The target is acyl-homoserine-lactone synthase from Alphaproteobacteria.

Target sequence: MIKIFSGADRERFPQDFDQMFRARAAIFKDRLGWEVDVENGLEIDRYDRCDDTVYLVSSDADGHLTGSLRLLPTTGDTMLRHEFSDFFDEPVDVESPTAWECTRFCVHPPRHGARAEAMRTVSSDLLIGLCGLCLDSGIEHIVGLYDERMTRIYQRIGWTPDPLAESRSHRGHLIVGLWEATPHALDRMQSLSTRSRVLPLRQAA

Starting minibinder: MSEEERDAFLDLEIFYFTFRAFFLEDPDESAVEMLREYYPEFSDEIIERFIEEVLDEEERERMRRILRRVRE

In silico complex, binder last:
Amino acid sequence: MIKIFSGADRERFPQDFDQMFRARAAIFKDRLGWEVDVENGLEIDRYDRCDDTVYLVSSDADGHLTGSLRLLPTTGDTMLRHEFSDFFDEPVDVESPTAWECTRFCVHPPRHGARAEAMRTVSSDLLIGLCGLCLDSGIEHIVGLYDERMTRIYQRIGWTPDPLAESRSHRGHLIVGLWEATPHALDRMQSLSTRSRVLPLRQAA
Amino acid sequence: MSEEERDAFLDLEIFYFTFRAFFLEDPDESAVEMLREYYPEFSDEIIERFIEEVLDEEERERMRRILRRVRE
């Protein structure tokens, strides 16, 4: 199940935000050595303090959050223009009322172990929800920073970005991508999501 | 590579990059537990190919240490 929150919803949904900020701390505290603010196990930055910030979260059948992402309007401050600007020799400037930056895309740490099927479902559900939100709200593009090795994964999910820039650094081979939100992209992702990865699974035990 | 093998390889890629933070932790305890649950789903051939073709040198060394613990 996909839920949509804004920064203005934080006090109304304290458990959802707590789970998301804890998962972000677990991911980014240890992952790439990025300088992030972590207090009491919560990763919260200046963008989270804006009421206009938008979040998509995924929940399992028991109501536990399984994944999340964050959207920032490109007409305001973005991580691409600030925290990520030094990765690129030339400015990568995307500013449009209909373009938003996706940051903090993560699958939450599993509570009972994760299966490959469950992992693919969370990311696909989040991107389907994101594309659907864009179509419903008039957002035409999503801009985001990703590891180049994610390219085949976006192709499998069914929503691939146009690359705008790339960088090699101690954080790896990174690409700024521009996803176009279209009914075709949504339909493709939904079609591929219902296609079973259901091999006769090796785990038939 | 067959279609089934390509699908399995992609599933391993999705698994690794989804939970990459756990494979970068020190110590590797969470990664060992998680991979132990997933390891039976993937053939040794697919895992070895993934390590050699997708991971960088540092990731490869770390994954080999984790796998040794999983296999014990």

All structures and outcomes described here are computed predictions, not laboratory measurements.

## Design 1: positions 10, 18, 19 and 34

With L10->W, T18->Y, F19->W and M34->S in the starting binder, the modelled interaction gets weaker. Originally, L10 rests against target R156, while T18, F19 and M34 together cover target V107, P110 and M119. The variant cannot be placed reliably, so crowding by the larger rings is only a conjecture.

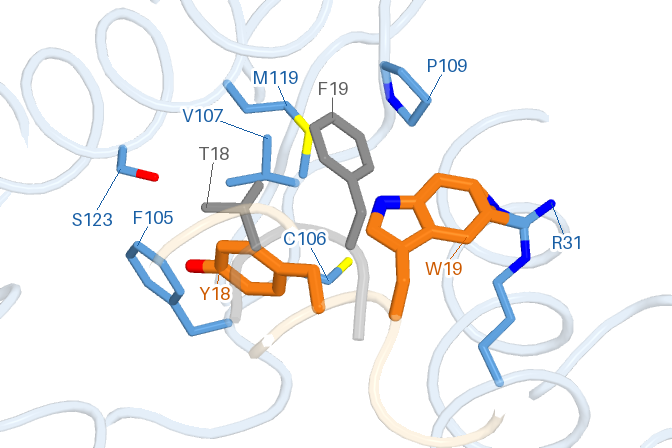
T18->Y and F19->W near target V107, P109 and M119, with old side chains gray, new ones orange and target residues blue. These views use one predicted model apiece and draw its polar contacts as dashes; the text follows the consensus of the predictions, so the two can differ.

## Design 2: position 38

Y38->M alone improves the modelled interface and gives a new incumbent. The tyrosine, on helix 2, hydrogen-bonds to the backbone of target A114 and A116; methionine instead lies against target A116 and M119. The binder shifts, drawing its F19 and M34 off target P110. A flexible, nonpolar side chain may fit this patch better than a rigid ring.

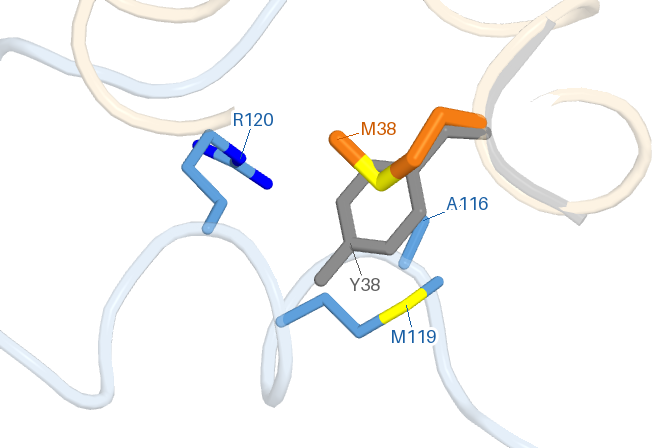
Y38->M beside target A116, M119 and R120, with the old binder superposed on the new pose.

## Design 3: position 54

V54->E is predicted to destabilize the complex severely. The valine, on helix 3, only grazes target R149 and R152, and the variant has no dependable pose. Although glutamate might seem suited to these arginines, it may disturb the binder's own packing.

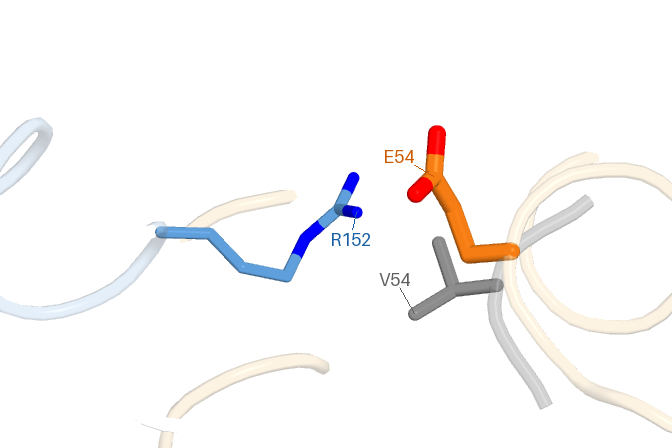
V54->E near target R152, with the variant superposed on the earlier pose.

## Design 4: positions 7 and 59

Together, D7->P and E59->Y are expected to reduce affinity greatly. In the incumbent, D7 on helix 1 forms a salt bridge with target R195, and E59 on helix 4 with target R149. Both charges disappear, and proline may also distort the helix, but the variant's placement is uncertain.

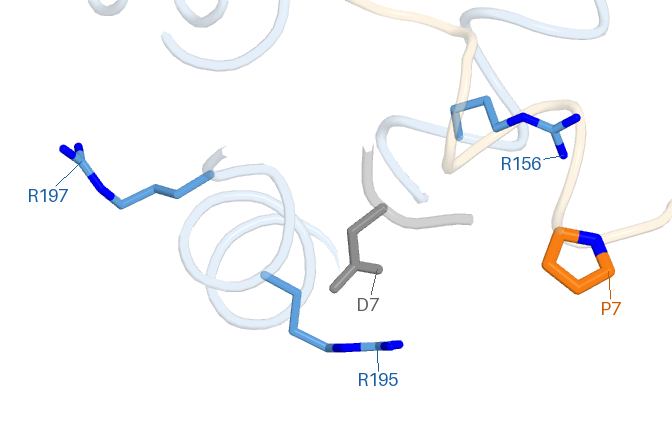
D7->P near target R156, R195 and R197, with the variant overlaid on the earlier pose.

## Design 5: positions 15 and 34

The modelled interface deteriorates sharply with F15->Y and M34->F. Both original residues touch target M119, and M34 also meets target P109. This nonpolar patch may not accommodate an added hydroxyl or a stiff ring, though no reliable pose supports either explanation.

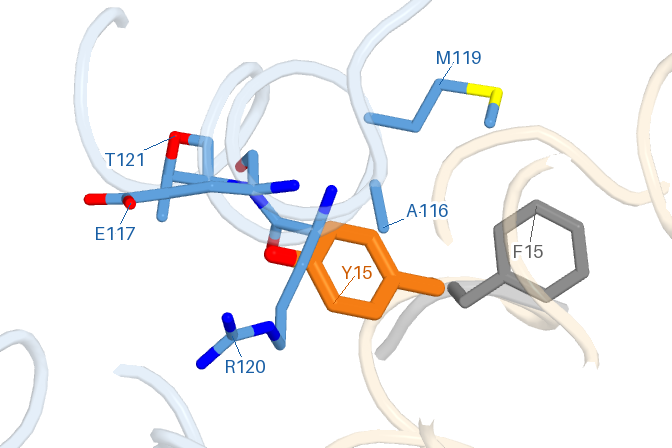
F15->Y near target A116, M119 and R120, with the variant overlaid on the earlier pose.

## Design 6: positions 10 and 22

L10->F with F22->D is predicted to stabilize the complex, and both are carried forward. On helix 1, F10 extends leucine's contact with target R156 to target R120, I153 and I157. Position 22 trades packing against target I27, R31, H108 and P109 for a salt bridge with target K29. The binder also moves, bringing D11 against target A116 and E117, and T18 against target M119. Either broader packing or charge pairing could account for the gain.

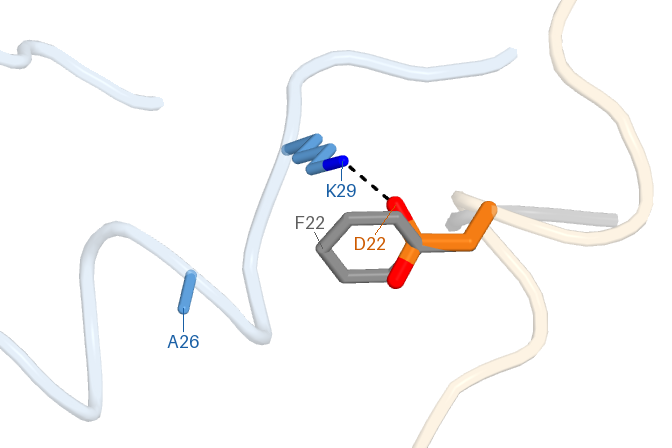
F22->D beside target A26 and K29, with the old binder superposed on the new pose.

## Design 7: positions 10, 21, 37 and 41

Combining F10->L, A21->F, E37->D and E41->Y weakens the modelled interaction. In a shifted pose, position 10 loses target I157, position 21 leaves target K29, and the shorter D37 lacks glutamate's hydrogen bonds to target H112 and G113. Y41 exchanges a backbone hydrogen bond with target A116 for one with G113 and reaches target P110, L199 and L201, apparently without compensating.

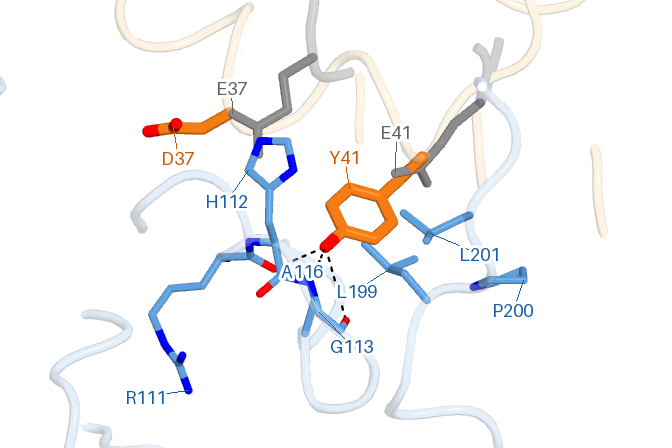
E41->Y and E37->D near target H112, G113, A116, L199 and L201.

## Design 8: positions 10, 11, 20 and 37

A large drop in affinity is expected from F10->L, D11->N, R20->Y and E37->I. L10 loses target I153 and I157, N11 replaces a salt bridge to target R120 with a hydrogen bond, and I37 gives up hydrogen bonding to lean on target R115. The binder also slips off target K29. These losses seem to outweigh any relief of repulsion between binder R20 and target R149.

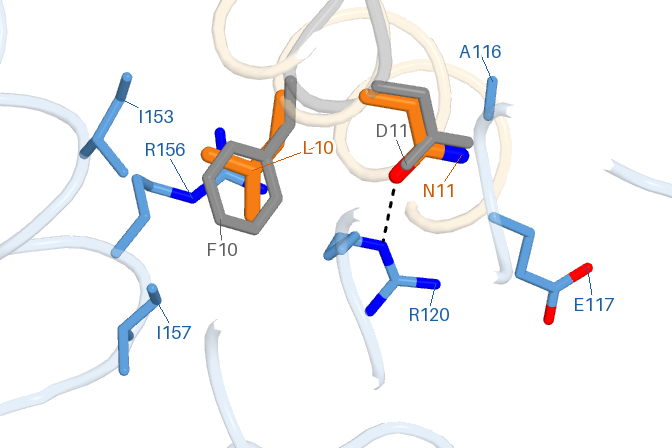
F10->L and D11->N near target R120, I153, R156 and I157.

## Design 9: position 56

D56->V makes the modelled interaction much weaker. Either residue in this loop merely brushes target R149, so local contacts do not explain the result. The pose changes, separating binder A21 and E25 from target K29, perhaps through an altered loop shape.

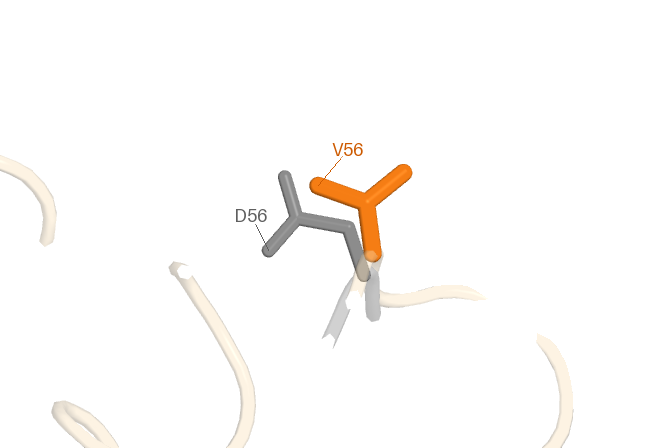
D56->V, with no target residue near enough to draw.

## Design 10: positions 13, 14, 38 and 54

With E13->Q, I14->V, M38->I and V54->W, the modelled interface deteriorates markedly. Neutral Q13 loses the salt bridge to target R152, and the smaller V14 no longer reaches target R120. As the binder shifts, I38 adds target P109 and P110, and W54 adds target R152. Extra packing here seems a poor exchange for the helix 1 contacts.

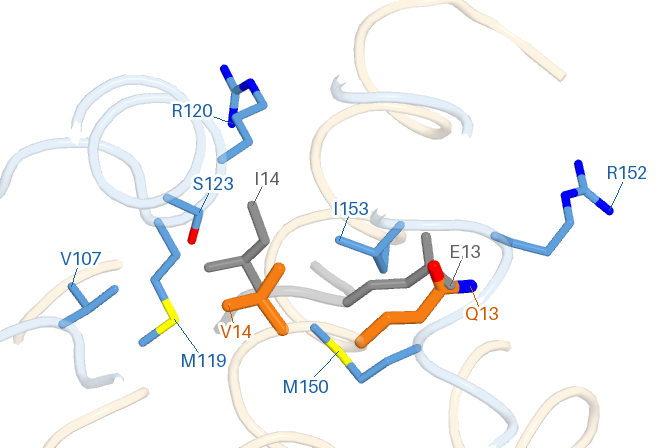
I14->V and E13->Q near target M119, R120, R152 and I153.

## Design 11: positions 4, 14, 19 and 22

E4->D, I14->K, F19->W and D22->K are predicted to destabilize the complex greatly. No credible pose emerges, but the incumbent suggests reasons: lysine replaces an isoleucine nestled among target M119, R120 and I153, and reverses the charge facing target K29. Tryptophan may also crowd target I27 and P109, whereas binder E4 has no lasting contact to lose.

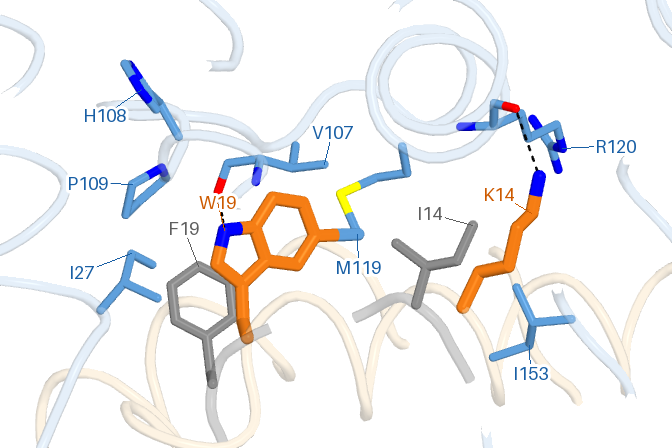
F19->W and I14->K near target I27, P109, M119, R120 and I153.

## Design 12: positions 7, 22, 37 and 38

D7->E, D22->F, E37->S and M38->Y are expected to reduce affinity. E7 pairs with target R120 as well as R156, and Y38 adds target P110. However, F22 swaps the salt bridge with target K29 for contact with target A26, binder A21 and E25 also leave that lysine, and S37 disengages. The lost polar contacts plausibly dominate.

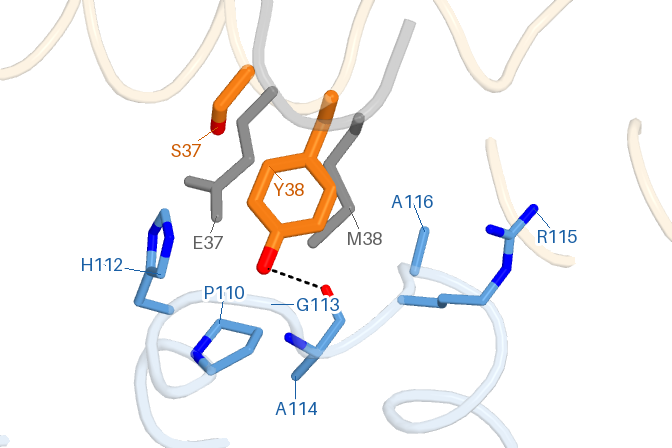
M38->Y and E37->S near target P110, H112, G113 and A116.

## Design 13: positions 8, 10, 19 and 34

The modelled interaction gets stronger with A8->E, F10->L, F19->Y and M34->L, and this design becomes the incumbent. Positions 8 and 34 make no persistent target contact before or after. L10 gives up target I157, while Y19 keeps target I27 and P109 but releases P110 and M119. These local changes do not explain the gain. It may reflect new contacts of binder R6, T18 and E37 with target R156, I27 and R115, respectively, and no single substitution can be credited.

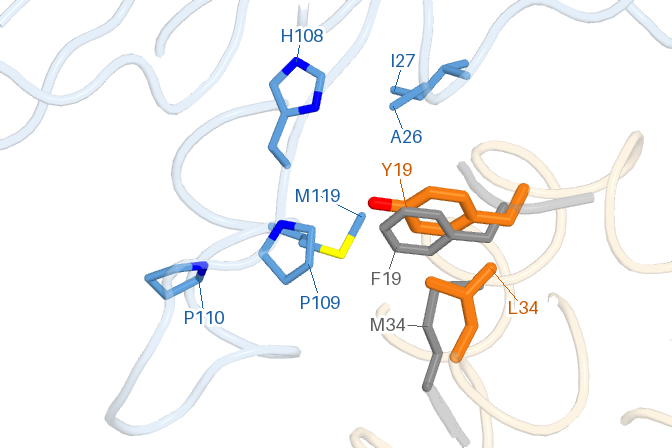
F19->Y and M34->L near target I27, P109, P110 and M119.

## Design 14: positions 9 and 11

Severe destabilization of the complex is predicted for F9->D with D11->E. The incumbent's F9 lies against target R152, and D11 touches target A116 while pairing with R120. The variant's position is unresolved; losing the ring or lengthening the acid may spoil a close fit.

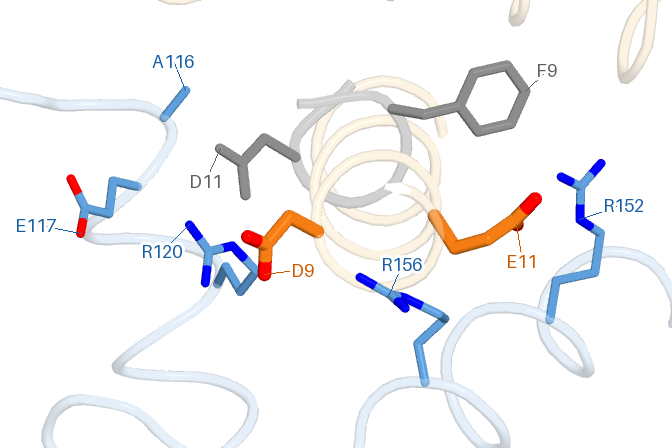
D11->E and F9->D near target A116, R120 and R152, with the variant overlaid on the earlier pose.

## Design 15: positions 18, 22, 30 and 42

T18->L, D22->E, S30->G and F42->M leave the modelled interaction far weaker. Beforehand, T18 contacts target I27 and M119, D22 pairs with target K29, S30 skims that lysine, and F42 meets target A116. Without a trustworthy pose, poorer side-chain fit and loosening of helix 2 by glycine both remain possible.

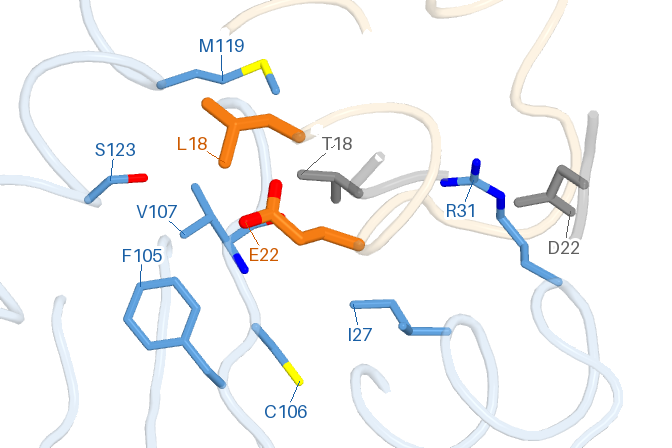
T18->L and D22->E near target I27, R31, V107 and M119.

## Design 16: positions 42 and 53

The modelled interface deteriorates greatly with F42->M and E53->D. Loop residue 42 loses target A116, while position 53 on helix 3 has no sustained contact in either form. The binder shifts, taking D11 off target A116 and T18 off target I27. The ring may help seat the binder, but its effect is not isolated.

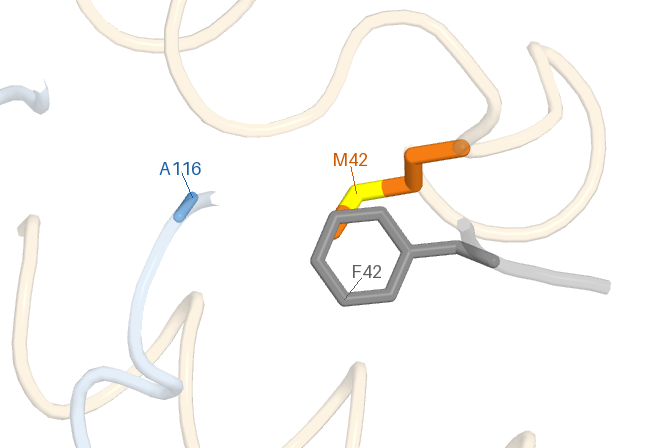
F42->M beside target A116.

## What the target favors

Design 13 is the best overall, with a confidently modelled interface and a far stronger predicted interaction than the start. It carries A8->E, F19->Y, F22->D, M34->L and Y38->M, with position 10 back at leucine.

Final sequence: MSEEERDEFLDLEIFYFTYRADFLEDPDESAVELLREMYPEFSDEIIERFIEEVLDEEERERMRRILRRVRE

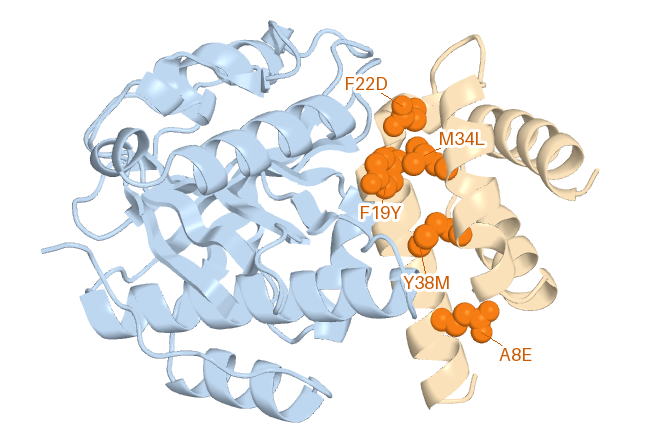
The final complex, with the target pale blue, the binder pale orange and side chains that differ from the start as orange spheres.

The predictions favor a helix 1 with a largely nonpolar center and acidic flanks. Leucine or phenylalanine at position 10, with I14, F15, F17, T18 and Y19, covers target I27, P109, M119, M150 and I153, while binder F9 rests on target R152. The acids meet the target's basic residues: binder D7 and D11 pair with target R120, E3 and D7 with R156, E13 with R152, D22 and E25 with K29, and, from helix 4, E59 with R149. Around target R115 and A116, the favored arrangement is glutamate at 37 and 41, methionine at 38 and phenylalanine at 42.

The clearest things to avoid, from single substitutions, are glutamate at 54, valine at 56 and tyrosine in place of M38. Less certainly, because they come in combinations, the predictions disfavor removing paired acids, lysine at 14, tryptophan at 19 and larger residues at 18. Even conservative exchanges appear in poorly rated designs, so side-chain reach probably matters alongside charge.